A surface that mixes carboxylates with proline and aromatic rings poses a problem of balance: a binder must cover the nonpolar groups while leaving the charged ones either solvated or paired. The site considered here, on diphthamide biosynthesis protein 3, was such a surface, and the binder was a nanobody. Structures and binding effects were all computed, and none of these nanobodies was made or assayed.

The target sequence was: MSYDDVEIEDMEWNEELQAYTYPCPCGDLFQITKDDLKLGEEIARCPSCSLYITVIYNIEDFSDHNRNNKPLQPSNPQSLTVA

The starting nanobody was: QVQLVETGGGLVQAGGSLRLSCATSGFISNIKIEGWYRQAPGKERELVASIDSKGRTFYADSVKGRFTISRDNAKNTISLEMNSLKPDDTAVYYCNIKSWRGRYTDNWGQGTQVTVSS

Predicted complex (target, then binder):
């Protein structure tokens, strides 16, 4: 059973781990990598204990870059600015 | 700013009991987890017990059944009831509050010594 449901906006990005982290009651951190999020994974696990959380997020924010999958937005729109 | 002050440490015989308290001054918004850690000489600091914002508790295996963490929101305190103390429980005990303000921040107390004689 998941310890909690956590919005990804309440998790901290960790550049060294390339993962979002959230405090575990055991004193360690729940972790879920950006790569796992891109694959649709929702479970962030603690490396020190058996607890896990369910991460609530929009997979489109991580799949192939949301801006990457749109017709090249900005670098083009605006164009308006030098790219 | 938050100031955390631990009280209740001291010397006690094996099998005895102590109650630690951690008073929090000031206001902390968005507290996620509060807890007690300990550090014995030559060892790394380890979590002893924690309590989250919903009142759920976690205990290190070495203290389960002997220690109880509790929180009194009206007094802004967390406590650790320590029963059946063993010499291996000898350590400096620290209270800790983790809060969220765009990143998780740990607030630590200065620590209180607990010494359990055999």
């Amino acid at each position: 059973m998941s310890y909690d449901d956590v919005e990804i906006e309440d998790m901290e990005w960790n550049e060294e781990l390339q993962a979002y982290t959230y405090p575990c009651p055991c004193g360690d951190l729940f972790q879920i990598t950006k790569d796992d999020l891109k694959l649709g994974e929702e479970i962030a696990r603690c490396p020190s204990c058996s607890l896990y959380i369910t991460v609530i997020y929009n997979i489109e924010d991580f799949s192939d870059h949301n801006r990457n999958n749109k017709p090249l937005q900005p670098s083009n729109p605006q164009s308006l600015t030098v790219a | 700013q938050v100031q955390l002050v631990e009280t209740g440490g001291g010397l006690v015989q094996a099998g005895g009991s102590l109650r630690l308290s951690c008073a929090t001054s000031g206001f902390i918004s968005n507290i996620k987890i509060e807890g007690w850690y300990r550090q014995a000489p030559g060892k790394e600091r380890e979590l002893v017990a924690s309590i989250d914002s919903k009142g759920r508790t976690f205990y290190a295996d070495s203290v389960k059944g002997r220690f109880t963490i509790s929180r009194d929101n009206a007094k802004n305190t967390i406590s650790l009831e320590m029963n059946s103390l063993k010499p291996d429980d000898t350590a400096v005990y620290y209270c800790n509050i983790k809060s969220w303000r765009g990143r998780y921040t740990d607030n630590w107390g200065q620590g209180t010594q607990v010494t359990v004689s055999s």

Residues were numbered sequentially along each chain, without an antibody scheme. In the starting model, CDR2 faced the target's N-terminus: Asp52 hydrogen-bonded to Tyr3, while Lys54 and Arg56 formed salt bridges with Asp4. The nanobody's Ile33, Leu47, Ser50, Phe58 and Lys98 lay along the target segment from Pro23 to Cys26. In CDR3, Trp100 covered the target's Asp10, Met11 and Glu12, and Tyr104 rested on Tyr22 and Pro23. Each candidate was built from and compared with the baseline, the best design up to that point.

The first candidate, with asparagine in place of Arg56 and arginine in place of Trp100, was predicted to destabilize the complex severely. No reliable binding mode emerged. Arg56 had engaged the target's Tyr3 and Asp4, and Trp100 had covered Asp10 to Glu12, so both ends of the site were altered at once.

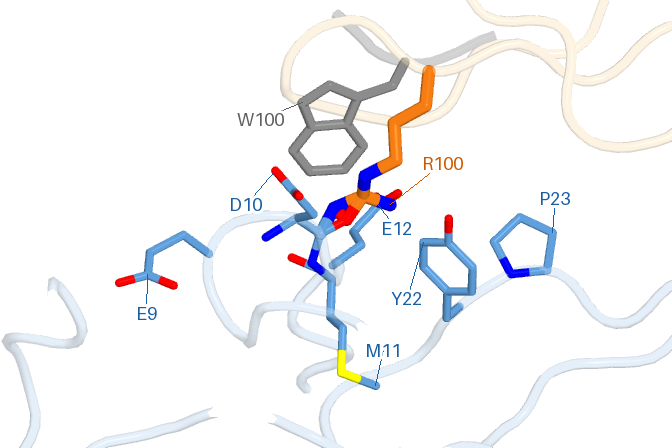
Arginine in place of Trp100 near target residues Glu9 to Glu12, with the old side chain gray, the new one orange and the target blue. Here and below, any dashes link polar atoms that lie close in one sampled model; only those that persist from model to model count as bonds in the text.

Asparagine in place of Lys32 in CDR1, with tyrosine in place of Arg103 in CDR3, was predicted to be strongly destabilizing. The old residues had only grazed the target's Tyr22 and Glu12, respectively. Asn32 made no lasting contact, and Tyr103 formed a backbone hydrogen bond to Glu12. The nanobody shifted, however: Trp100 moved from Asp10 toward Tyr22 and Pro23, and Tyr104 lost its hold on Asp10 and Tyr22. Peripheral residues thus seemed able to influence the whole arrangement.

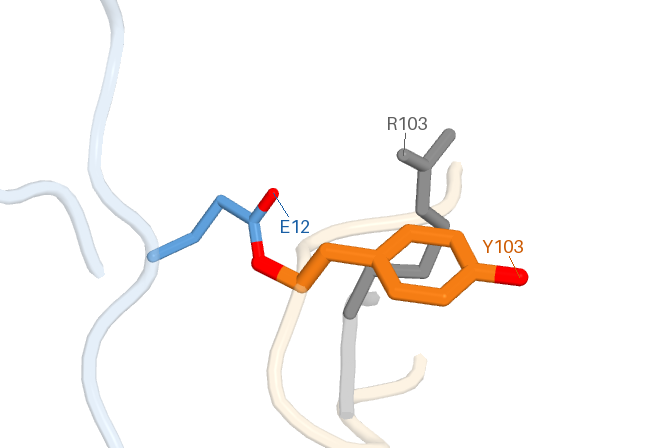
Tyrosine in place of Arg103, beside the target's Glu12.

With phenylalanine in place of Trp100 and serine in place of Tyr104, the complex was predicted to be much less stable. Phe100 lay against the target's Glu9, Asp10 and Met11, and Ser104 hydrogen-bonded to Glu12. Serine lacked a ring to cover Tyr22 and Pro23, a loss that new packing by the nanobody's Ile33 apparently could not offset.

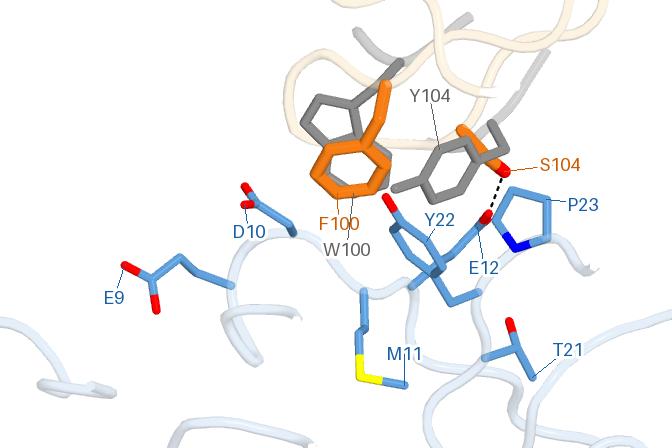
Phenylalanine in place of Trp100 and serine in place of Tyr104, with target residues Glu9 to Glu12, Tyr22 and Pro23.

Proline in place of Ile33 and methionine in place of Phe58 brought a large predicted destabilization. The model could not place this candidate with confidence. Ile33 had touched the target's Pro23, and Phe58 had covered Pro25 and Cys26. Proline may have distorted CDR1, and flexible methionine may have substituted poorly for a flat ring.

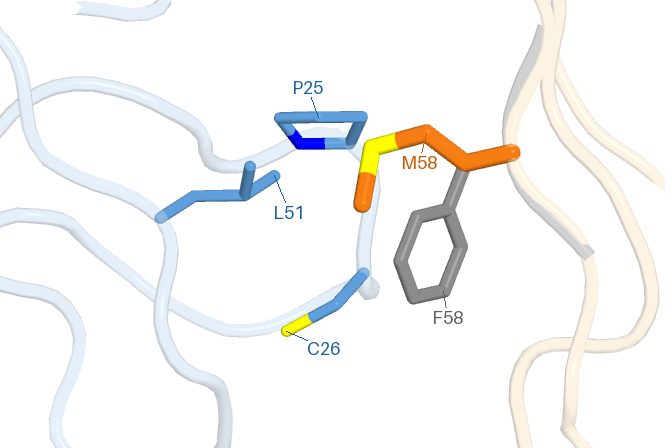
Methionine in place of Phe58, overlaid on the earlier pose near the target's Pro25 and Cys26.

Methionine in place of Ile33, together with tyrosine in place of Arg56, was predicted to stabilize the complex. Met33 kept the contact with the target's Pro23 and also reached Pro25. Tyr56 gave up arginine's salt bridge to Asp4 and hydrogen bond to the Tyr3 backbone, and settled against Tyr3 and Pro25. Aromatic faces pair well with proline rings, so fuller coverage of Pro25 by both residues plausibly outweighed the polar losses. This candidate became the baseline.

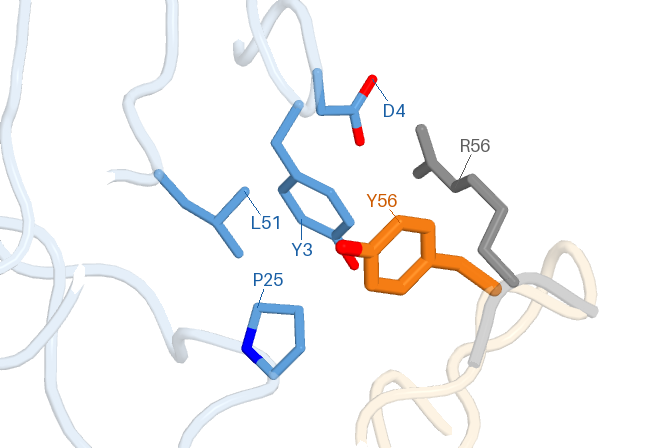
Tyrosine in place of Arg56, among the target's Tyr3, Asp4 and Pro25.

A candidate bearing glutamate in place of Asp52 and valine in place of Tyr56 was predicted to destabilize the complex greatly. Its position on the target was uncertain. The longer carboxylate might have spoiled Asp52's hydrogen bond to the target's Tyr3, while valine was probably too short to span Tyr3 and Pro25.

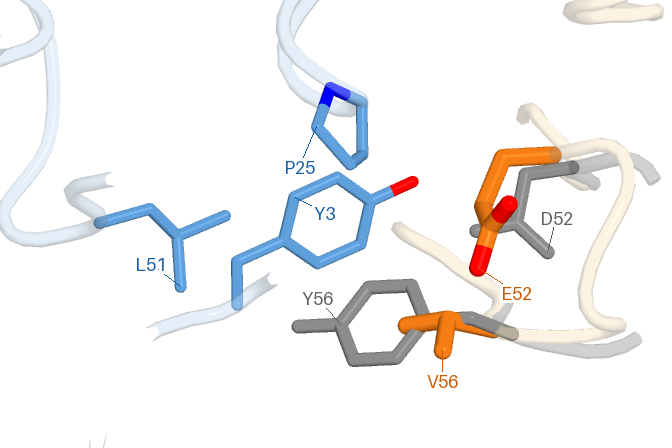
Valine in place of Tyr56 and glutamate in place of Asp52, overlaid on the earlier pose near the target's Tyr3 and Pro25.

For asparagine in place of Tyr56 and phenylalanine in place of Tyr104, the prediction was a sharp loss of stability. No dependable pose was obtained. The pair removed both the ring against the target's Tyr3 and Pro25 and the hydroxyl available to the Asp10 backbone, and this result alone could not separate their effects.

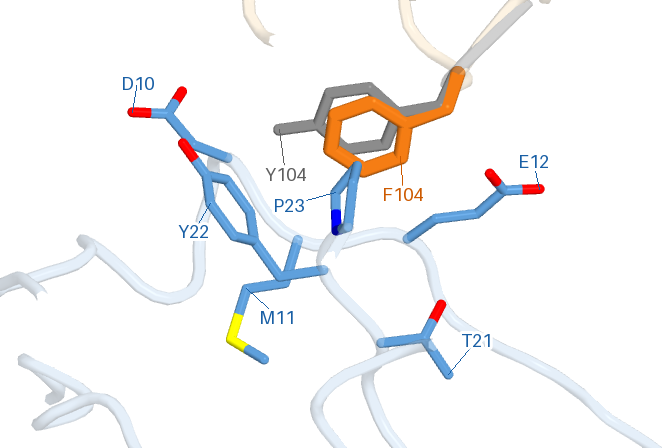
Phenylalanine in place of Tyr104, with the target's Asp10, Glu12, Tyr22 and Pro23.

Phenylalanine in place of Tyr56 and isoleucine in place of Lys98 were together predicted to stabilize the complex. The partners were unchanged: the target's Tyr3 and Pro25 for position 56, and Pro23 for position 98. Neither the hydroxyl nor the amine had held a polar partner on the target, so their removal may have lowered the cost of excluding water. Both replacements entered the baseline.

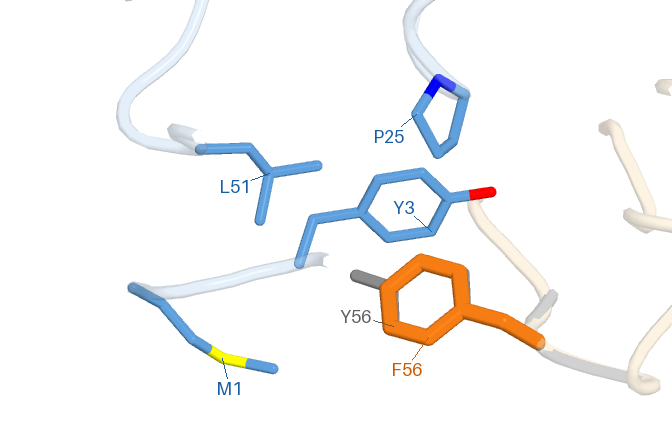
Phenylalanine in place of Tyr56, beside the target's Tyr3 and Pro25.

Tyrosine in place of Asp52 with methionine in place of Lys54 was predicted to be highly destabilizing. The candidate found no convincing orientation. Asp52 had hydrogen-bonded to the target's Tyr3, and Lys54 had supplied the remaining salt bridge to Asp4, suggesting that nonpolar bulk did not suit this polar edge.

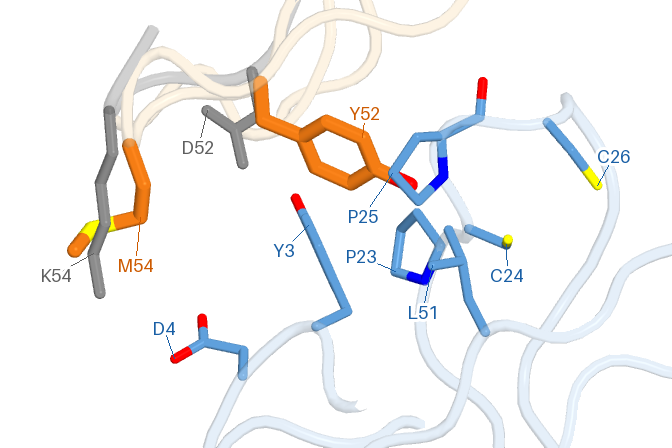
Tyrosine in place of Asp52 and methionine in place of Lys54, overlaid on the earlier pose near the target's Tyr3 and Asp4.

Arginine in place of Phe56, paired with tyrosine in place of Trp100, lowered the predicted stability. Arg56 recovered its polar bonds to the target's Tyr3 and Asp4 but left Pro25, and the nanobody's Met33 slipped off Pro23. Tyr100 made only glancing contact, as Trp100 did in this baseline. The restored salt bridge seemed insufficient to repay the lost packing.

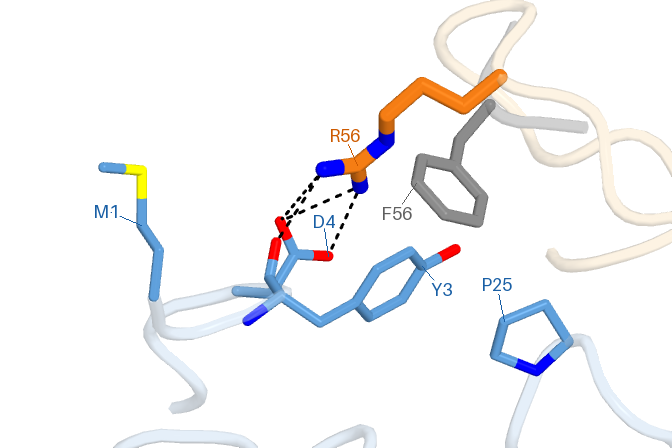
Arginine in place of Phe56, with the target's Tyr3, Asp4 and Pro25.

When glutamate stood in place of Trp100 and glycine in place of Tyr104, the predicted complex was drastically destabilized. No pose could be trusted. Glutamate would have brought negative charge near the target's Glu9 and Asp10, and glycine offered nothing to cover Tyr22 and Pro23.

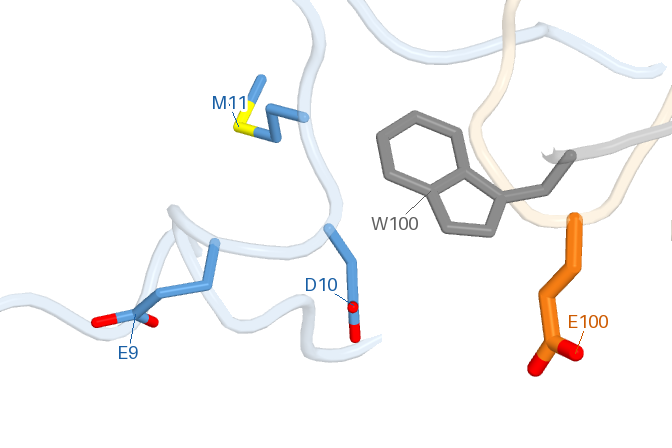
Glutamate in place of Trp100, overlaid on the earlier pose near the target's Glu9, Asp10 and Met11.

Lysine in place of Ser50 and tyrosine in place of Phe56 were predicted to destabilize the complex severely. The binding mode was left unresolved. Since an earlier baseline had accommodated Tyr56, lysine was the likelier cause: it put a long, charged chain where a small serine had hydrogen-bonded to the backbone of the target's Pro25.

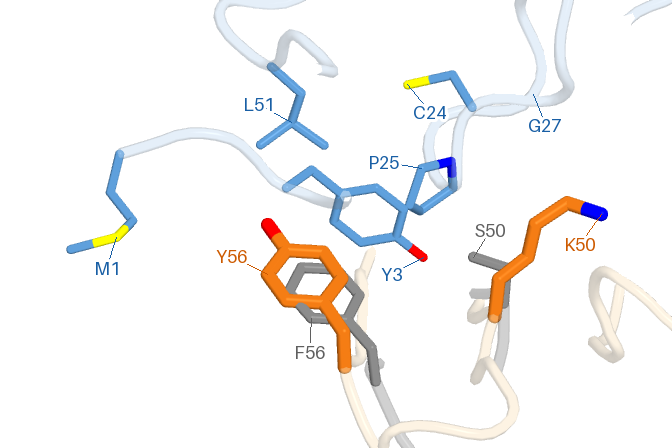
Tyrosine in place of Phe56 and lysine in place of Ser50, near the target's Tyr3, Cys24 and Pro25.

Phenylalanine in place of Tyr104, combined with isoleucine in place of Thr105, was predicted to make the complex more stable. Phe104 lost the hydrogen bond to the target's Asp10 but retained its backbone bond to Glu12, and extended its packing from Tyr22 and Pro23 to Met11 and Glu12. Trp100 also closed onto Glu12. Neither residue at position 105 held the target, so any contribution there was presumably indirect. The pair was adopted into the baseline, and suggested that Asn56 had been the liability in the earlier Phe104 candidate.

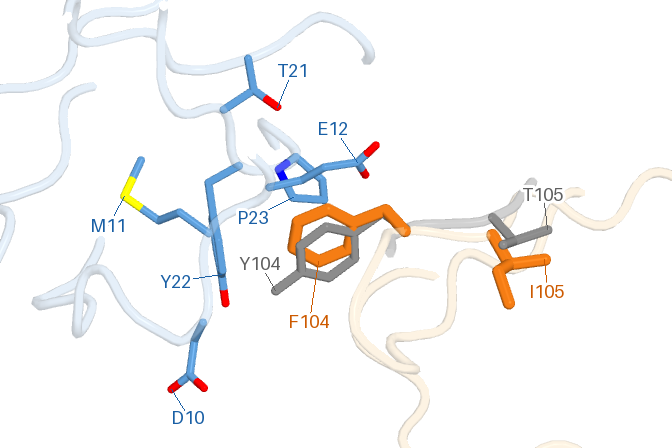
Phenylalanine in place of Tyr104 and isoleucine in place of Thr105, with the target's Met11, Glu12, Tyr22 and Pro23.

Tyrosine in place of Met33 and asparagine in place of Lys54 produced a large predicted destabilization. Tyr33 added contacts with the target's Tyr3 and Cys24 and a hydrogen bond to the Pro23 backbone. Asn54, however, lost the salt bridge to Asp4, and the nanobody's Trp100 and Arg103 withdrew from Glu12. The larger ring may have gained local contact at the expense of the overall fit.

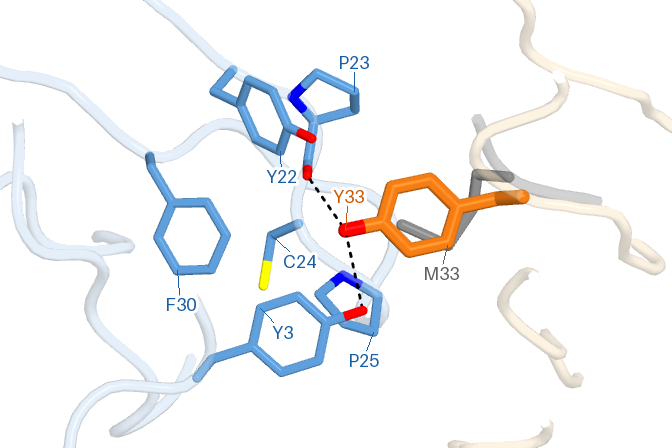
Tyrosine in place of Met33, among the target's Tyr3, Pro23, Cys24 and Pro25.

Alanine in place of Thr57 and tyrosine in place of Trp100 were predicted to destabilize the complex. Position 57 had no persistent target contact in either form. Tyr100 hydrogen-bonded to the backbone of the target's Glu9 and touched Asp10, but abandoned Met11 and Glu12, while Met33 again left Pro23. The broader indole probably fitted this stretch better.

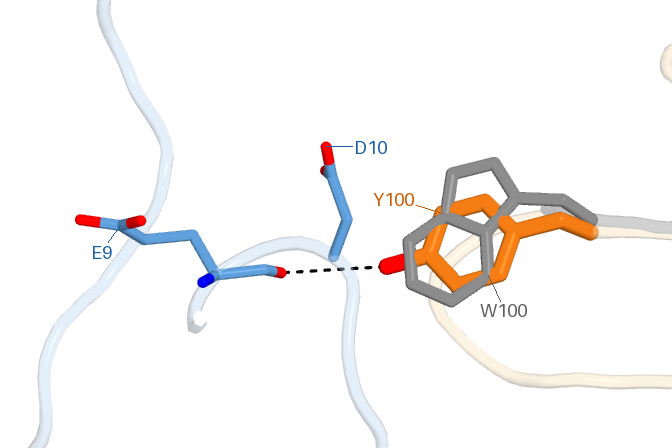
Tyrosine in place of Trp100 near the target's Glu9 and Asp10, with the old binder overlaid on the new pose.

With threonine in place of Asp52 and valine in place of Phe58, predicted stability fell steeply. Thr52 touched the target's Tyr3 and Pro25 but made no hydrogen bond to Tyr3, and Val58 kept Pro25 but no longer reached Cys26. Additional packing by neighbouring nanobody residues apparently did not compensate.

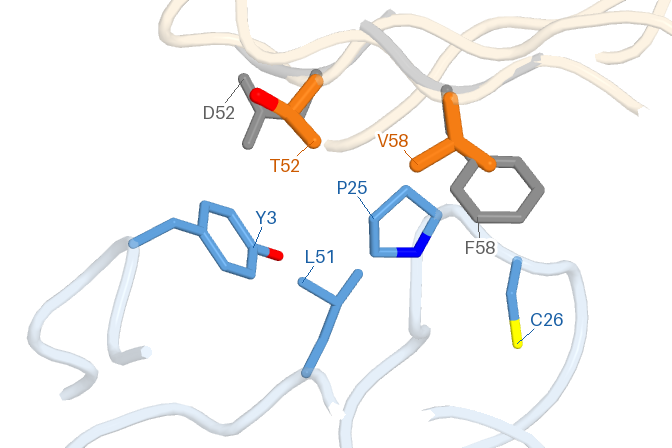
Valine in place of Phe58 and threonine in place of Asp52 near the target's Tyr3, Pro25 and Cys26, with the old binder overlaid on the new pose.

A candidate with tyrosine in place of Asp52 and leucine in place of Phe104 was predicted to be strongly destabilizing. It yielded no well-defined complex. Tyrosine may have crowded the target's Tyr3, and leucine, although nonpolar, lacked the flat face that had rested on Tyr22 and Pro23.

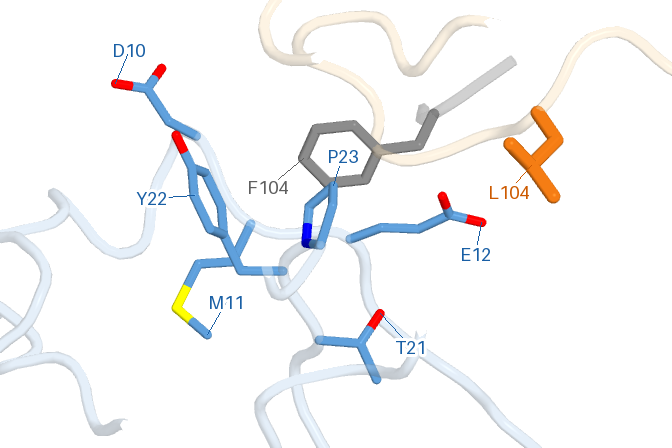
Leucine in place of Phe104, overlaid on the earlier pose near the target's Met11, Tyr22 and Pro23.

Methionine in place of Ser50 and tyrosine in place of Phe104 were predicted to destabilize the complex greatly. Met50 touched the target's Pro25 but forfeited the hydrogen bond to its backbone. Tyr104 regained its bond to Asp10 and gave up packing on Met11 and Glu12. Because earlier baselines had tolerated Tyr104, the loss of serine probably accounted for much of the decline.

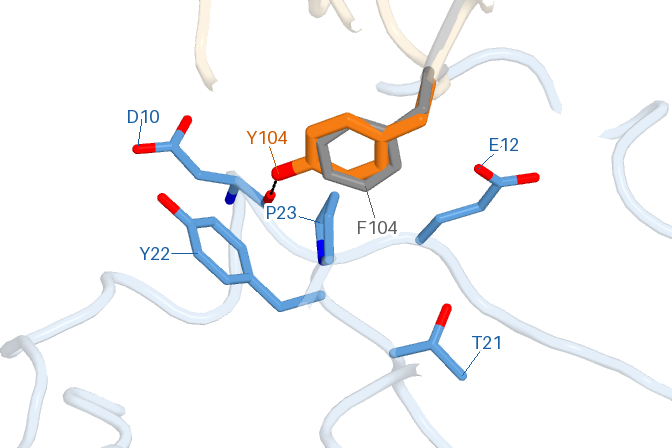
Tyrosine in place of Phe104 near the target's Asp10, Glu12, Tyr22 and Pro23, with the old binder overlaid on the new pose.

The best design overall carried Met33, Phe56, Ile98, Phe104 and Ile105. It was predicted to form a far more stable complex than the starting nanobody, with a confidently modelled interface.

Its sequence was: QVQLVETGGGLVQAGGSLRLSCATSGFISNIKMEGWYRQAPGKERELVASIDSKGFTFYADSVKGRFTISRDNAKNTISLEMNSLKPDDTAVYYCNIISWRGRFIDNWGQGTQVTVSS

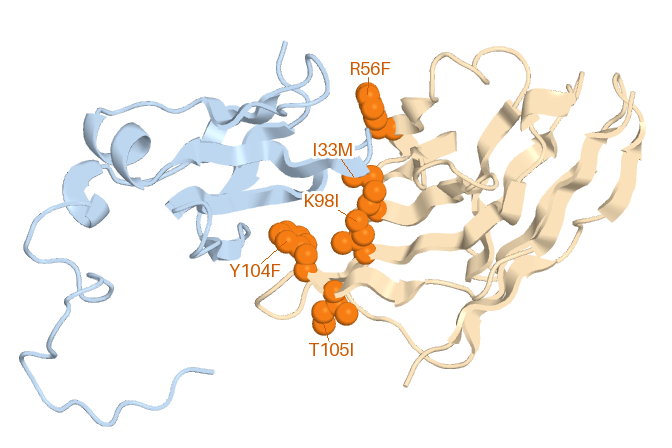
The whole final complex, with the target pale blue, the binder pale orange and side chains differing from the start as orange spheres.

Because replacements came in pairs, the preferences of individual positions remained inferences. The predictions favored nonpolar coverage of the target's Pro23 and Pro25 and their neighbours: flexible methionine at nanobody position 33, isoleucine at 98, and phenylalanine at 56, 58 and 104, with framework Leu47 against Cys26 and Gly27. Broad Trp100 suited the target's Asp10 to Glu12, with Arg103 alongside. The polar residues to preserve were Ser50 for the Pro25 backbone, Asp52 for Tyr3 and Lys54 for Asp4, since every candidate that altered any of them was predicted to be much less stable. The changes to avoid were bulk at 50 or 52, non-aromatic side chains at 56, 58 or 104, charge or a smaller ring at 100, and new polar bonds gained at the cost of packing.